This site on exosome complex component RRP4, from Entelegynae, is largely helical and mixes greasy side chains with acidic and basic ones. A nanobody has to cover the nonpolar patches without leaving nearby charges and backbone groups stripped of water and unpaired.

Target: MYLSLKYGKLSQGVFVKVPSSLIQRHKIHFHNIVGGVQIILGNNGYIWISPTTGKDVETGGFAENLESISESDRENIVRLRNCILALVAHNKQLFSTIILYAYDASMSYNVKELRKPKIIEEVVYCVMQRIETEGI

Starting nanobody: QVQLQESGGGLVQAGGSLRLSCAASGSSIKYLIRGWYRQAPGKQRELVAAISFFGGTKYANSVKGRFTISRDNAANTVYLQMNSLKPEDTAVYYCNVNAVRGRTPLGDYWGQGTQVTVSS

Residues are numbered sequentially along each chain, not by an antibody scheme. All structures and binding changes here are a model's predictions, not experimental observations. Each mutant is built on, and compared with, the best design so far.

## Mutant 1: I33Y

In CDR1, the binder's I33 packs against target Y103, D104 and M107, and its backbone hydrogen-bonds to D104. Tyrosine is predicted to be neutral and is not kept. It preserves all but the packing on D104, while binder F54 picks up target R130. The position seems to have room for a ring.

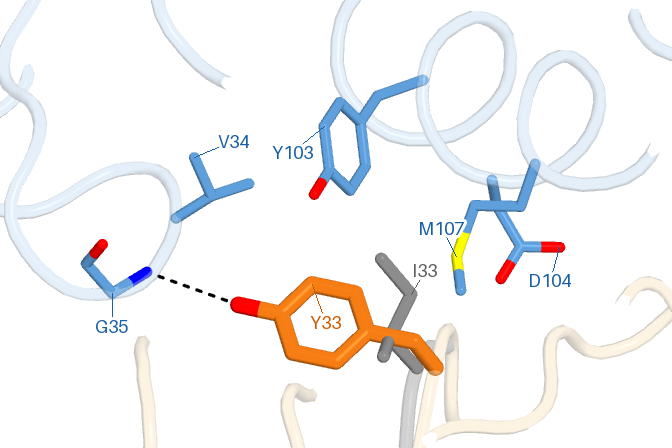
I33Y near target Y103, D104 and M107, with the old side chain in gray, the new one in orange and target residues in blue. These views use one predicted model apiece and draw its polar contacts as dashes; the text counts only contacts that most of the models share.

## Mutant 2: K30L+G56E

K30 in CDR1 rests on target E134, and G56 in CDR2 grazes target M107 and S108. The pair is computed to be strongly unfavorable. No reliable pose emerges, so neither swap can be singled out.

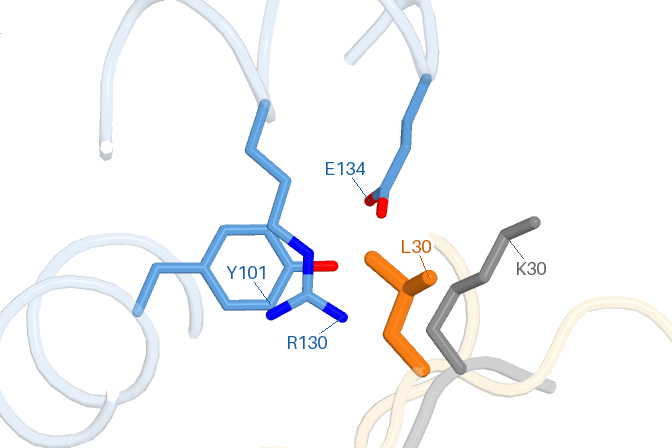
K30L, overlaid on the earlier design's pose, with target Y101, R130 and E134.

## Mutant 3: N98V

N98 in CDR3 only brushes the target's I33, V34 and L100. The swap is predicted to be neutral, and asparagine stays. Valine does pack on L100, but this small nonpolar contact apparently adds little.

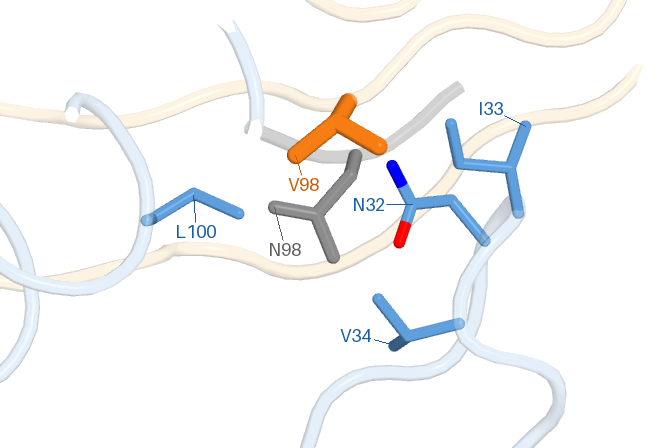
N98V with target N32, I33, V34 and L100.

## Mutant 4: D108Q

D108 in CDR3 hydrogen-bonds to the backbone of target G35. Glutamine is computed to be favorable, giving a new best design so far. It bonds to the backbone of both N32 and G35, probably because the longer amide reaches farther and can donate as well as accept hydrogen bonds.

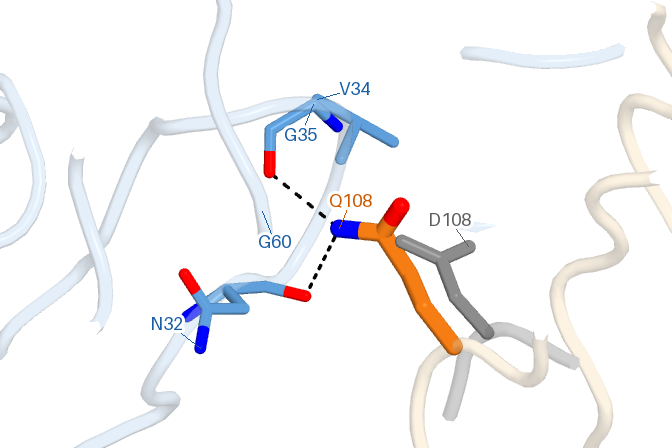
D108Q with target N32, V34 and G35.

## Mutant 5: K58I

K58 in CDR2 forms a salt bridge with target E75 and a hydrogen bond to S72. Isoleucine is predicted to be neutral and is not carried forward. It trades both for packing on target M107, and framework Y37 gains contacts with the target's I33 while a few others lapse. The gains may roughly offset the losses.

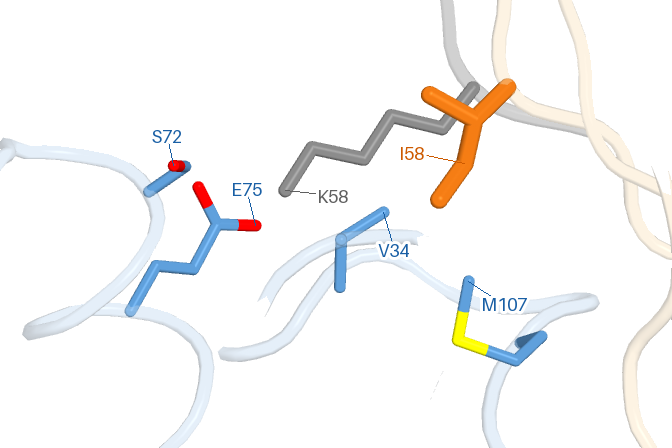
K58I with target S72, E75 and M107.

## Mutant 6: L32K

L32 in CDR1 lies against target L100, Y101 and D104. Lysine here is predicted to be strongly deleterious. The pose shifts, K32 scarcely reaches target R130, and binder I33 loses its backbone bond to D104. A charged tip probably suits this mostly nonpolar patch poorly, even with an aspartate nearby.

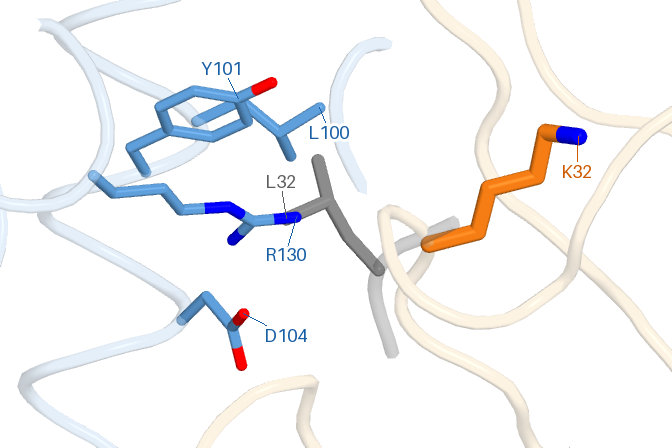
L32K with target L100, Y101, D104 and R130.

## Mutant 7: L32M

The same leucine, packed on target L100, Y101 and D104, now becomes methionine. The prediction is neutral, so leucine remains. Methionine keeps all three contacts, though binder I33 loses target M107. Set beside lysine, this suggests that nonpolar character matters more here than exact shape.

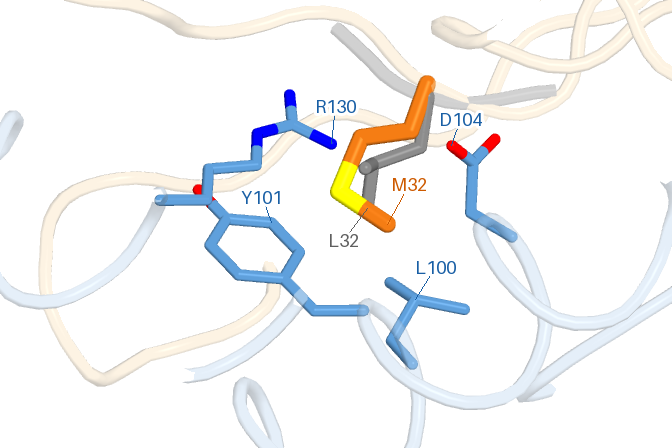
L32M with target L100, Y101 and D104.

## Mutant 8: S52D

S52 in CDR2 sits against target D104 and M107. Aspartate is computed to be highly unfavorable. The model cannot place this mutant with confidence. A plausible cause is repulsion from putting a second carboxylate beside D104.

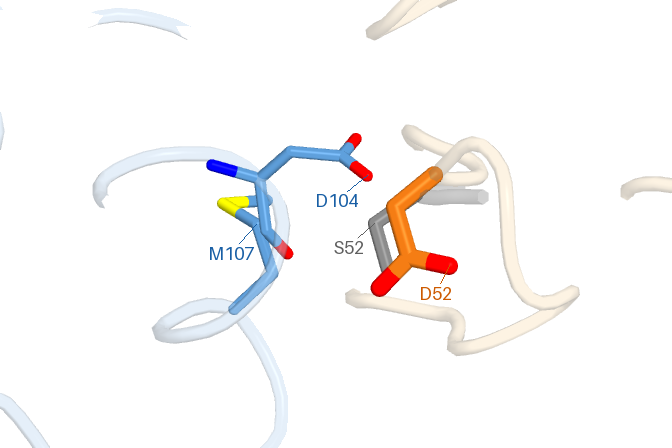
S52D with target D104 and M107.

## Mutant 9: G56F+T104N

G56 lightly touches target M107 and S108, while T104 in CDR3 makes a backbone hydrogen bond to target T97. Together the swaps are predicted to be deleterious. F56 packs on S108, but N104 loses the bond and hardly meets T97. That loss or the bulk replacing glycine could be responsible.

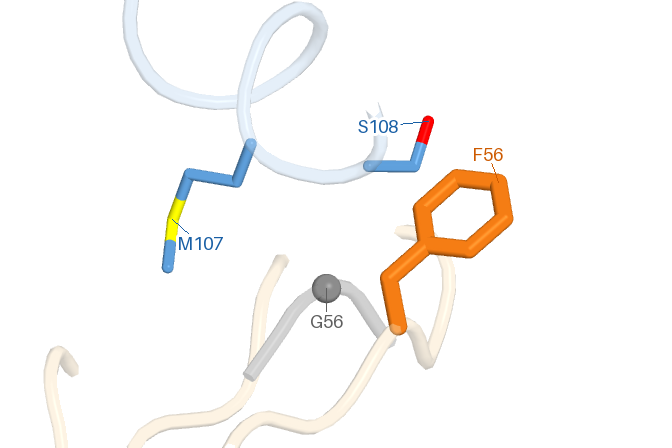
G56F with target M107 and S108.

## Mutant 10: K58R

K58 still pairs with target E75 and hydrogen-bonds to S72. Arginine is predicted to be beneficial and joins Q108 in the best design so far. It packs on target M107, but lacks lysine's polar bonds in this model and lies near the like-charged target R79. These contacts do not explain the gain.

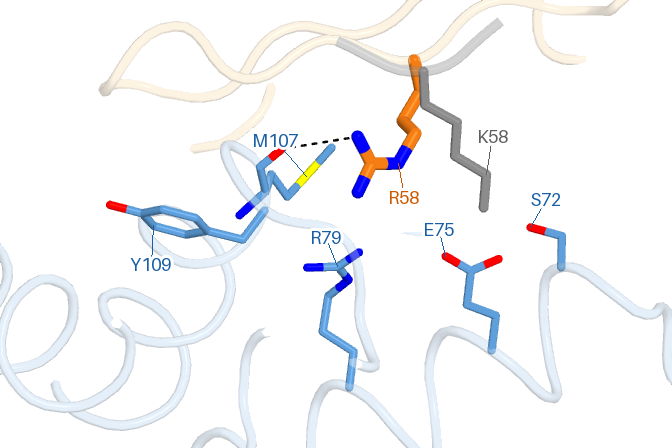
K58R with target S72, E75, R79 and M107.

## Mutant 11: R101L+P105N

In CDR3, R101 has no lasting contact with the target, and P105 packs on target S96 and L100. This combination is computed to be favorable, and both swaps are kept. L101 also stays clear of the target, whereas N105 packs on S96 and T97, hydrogen-bonding to the first and, through its backbone, to the second. Binder I33 gains target L100 and framework L47 gains S72, while binder Y31 and G102 lose backbone bonds.

Asparagine supplies donors that proline lacks, which may suit these hydroxyl-bearing residues, but neither swap is tested alone.

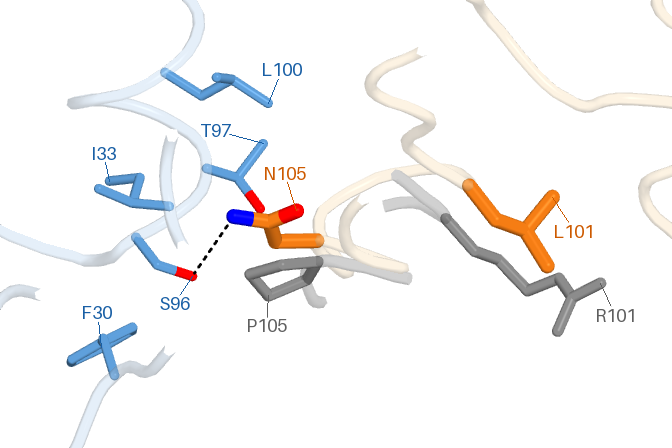
P105N and R101L with target S96, T97 and L100.

## Mutant 12: R58F

In the best design so far, R58 now forms a salt bridge with target E75 and hydrogen-bonds to N76 and Y103. Phenylalanine is computed to be very unfavorable. It finds no stable contact, and binder N105 loses its bond to target S96. Since isoleucine was tolerated in an earlier background, lost charge may be only part of the reason: the ring gives up the polar network without packing in return.

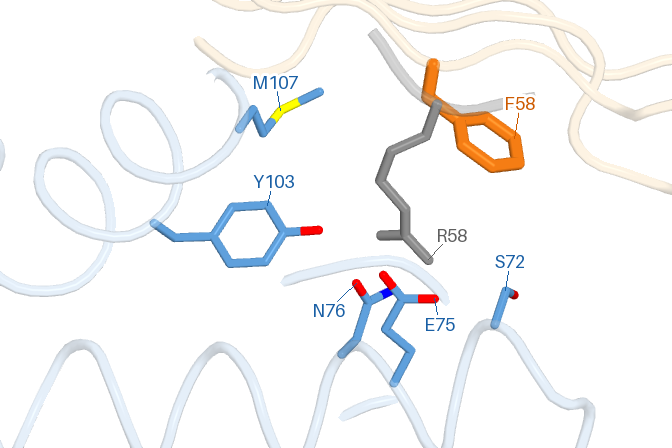
R58F with target E75, N76, Y103 and M107.

## Mutant 13: I33P+F53S

Binder I33 packs on target L100, Y103, D104 and M107, and F53 in CDR2 packs on target R130. Both make backbone bonds to D104. The predicted effect is strongly deleterious. P33 loses its bond along with Y103 and M107, while S53 keeps its backbone bond and adds hydrogen bonds to D104 and R130. These new polar contacts seem unable to make up for the losses.

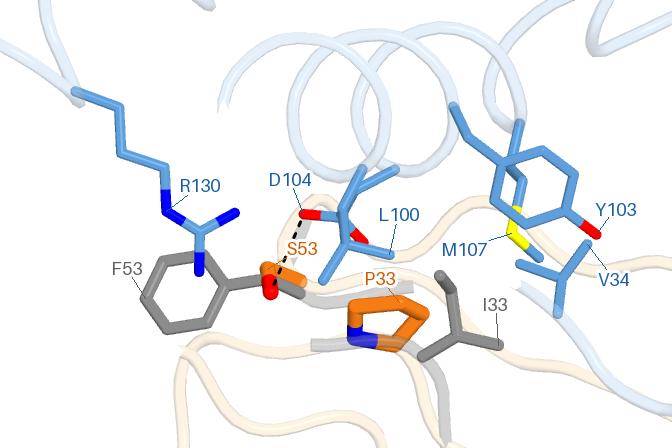
I33P and F53S with target Y103, D104, M107 and R130.

## Mutant 14: I33P

This time binder I33, with its packing from target L100 to M107 and its backbone bond to D104, is changed alone. Proline is computed to be strongly unfavorable. The nanobody adopts a different pose, with P33 on target D104, A105 and S108. Proline has no backbone NH and restricts the loop, which likely explains why it fails where tyrosine is tolerated. It could account for the previous result without F53S.

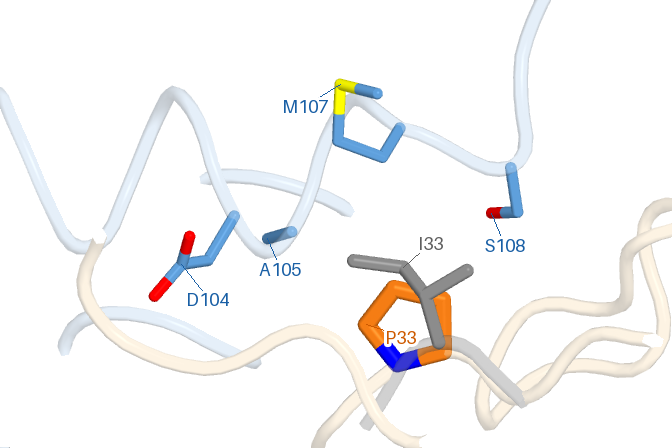
I33P, with the old binder overlaid on the new pose, beside target D104, A105, M107 and S108.

## Mutant 15: I33F+S52V

Binder I33 and S52 both touch target D104 and M107, and I33 also covers L100 and Y103. Enlarging both is predicted to be highly deleterious. No dependable pose is found. The earlier tolerance of tyrosine at 33 casts suspicion on valine or on joint crowding, but does not settle the cause.

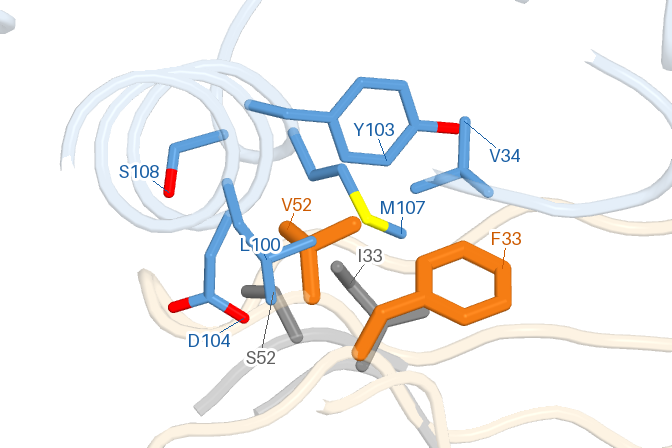
I33F and S52V, overlaid on the earlier design's pose, with target L100, Y103, D104 and M107.

## Mutant 16: T57F+N98E

T57 in CDR2 skims target M107, and N98 now hydrogen-bonds to the backbone of the target's I33 and packs on L100. This mutant is computed to be strongly unfavorable. F57 remains marginal, and E98 keeps L100 but bonds to the backbone of V34 instead. Binder I33, L47 and R58 each lose a packing contact. Burying a charge where valine was tolerated may be costly, though T57F could contribute.

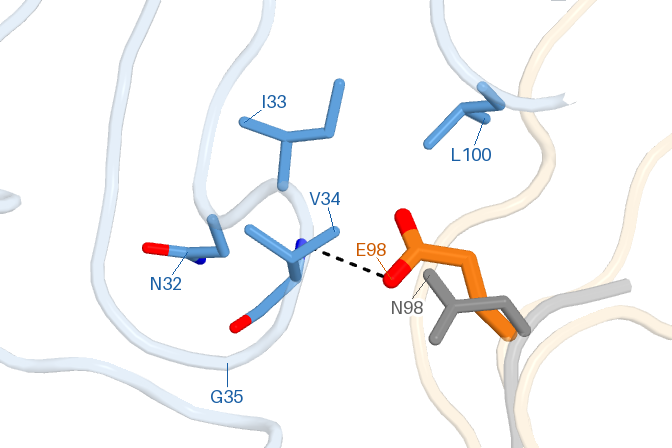
N98E with target I33, V34 and L100.

## What the predictions favor

The best design overall is mutant 11, carrying K58R+R101L+P105N+D108Q. It is predicted to be far better than the start, with a confidently modelled interface.

Final nanobody: QVQLQESGGGLVQAGGSLRLSCAASGSSIKYLIRGWYRQAPGKQRELVAAISFFGGTRYANSVKGRFTISRDNAANTVYLQMNSLKPEDTAVYYCNVNAVLGRTNLGQYWGQGTQVTVSS

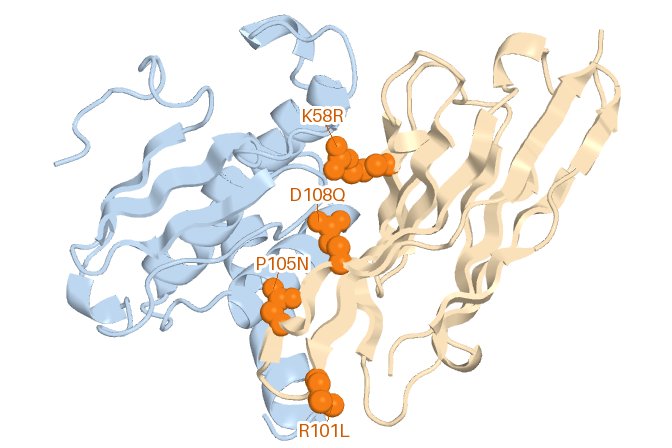
The final complex, with the target in pale blue, the binder in pale orange and side chains that differ from the start as orange spheres.

The modelled interface centers on the target helix running from L100 to M107. The predictions favor a nonpolar side chain at binder 32, isoleucine or tyrosine at 33 and a small serine at 52, with the backbones of 33 and 53 bonded to target D104. Binder F53 and F54 cover target R130.

Around that core, they favor polar groups with reach: arginine at binder 58 toward target E75, N76 and Y103, and glutamine at 108 against the backbone of target N32 and G35. Asparagine at 105, introduced together with L101, engages target S96 and T97.

They argue against lysine at binder 32, proline at 33, aspartate at 52 and phenylalanine at 58. Enlarging 33 and 52 together also fares poorly, as do bulk or charge at 56, bulk at 57 and glutamate at 98, though these last swaps are seen only in pairs.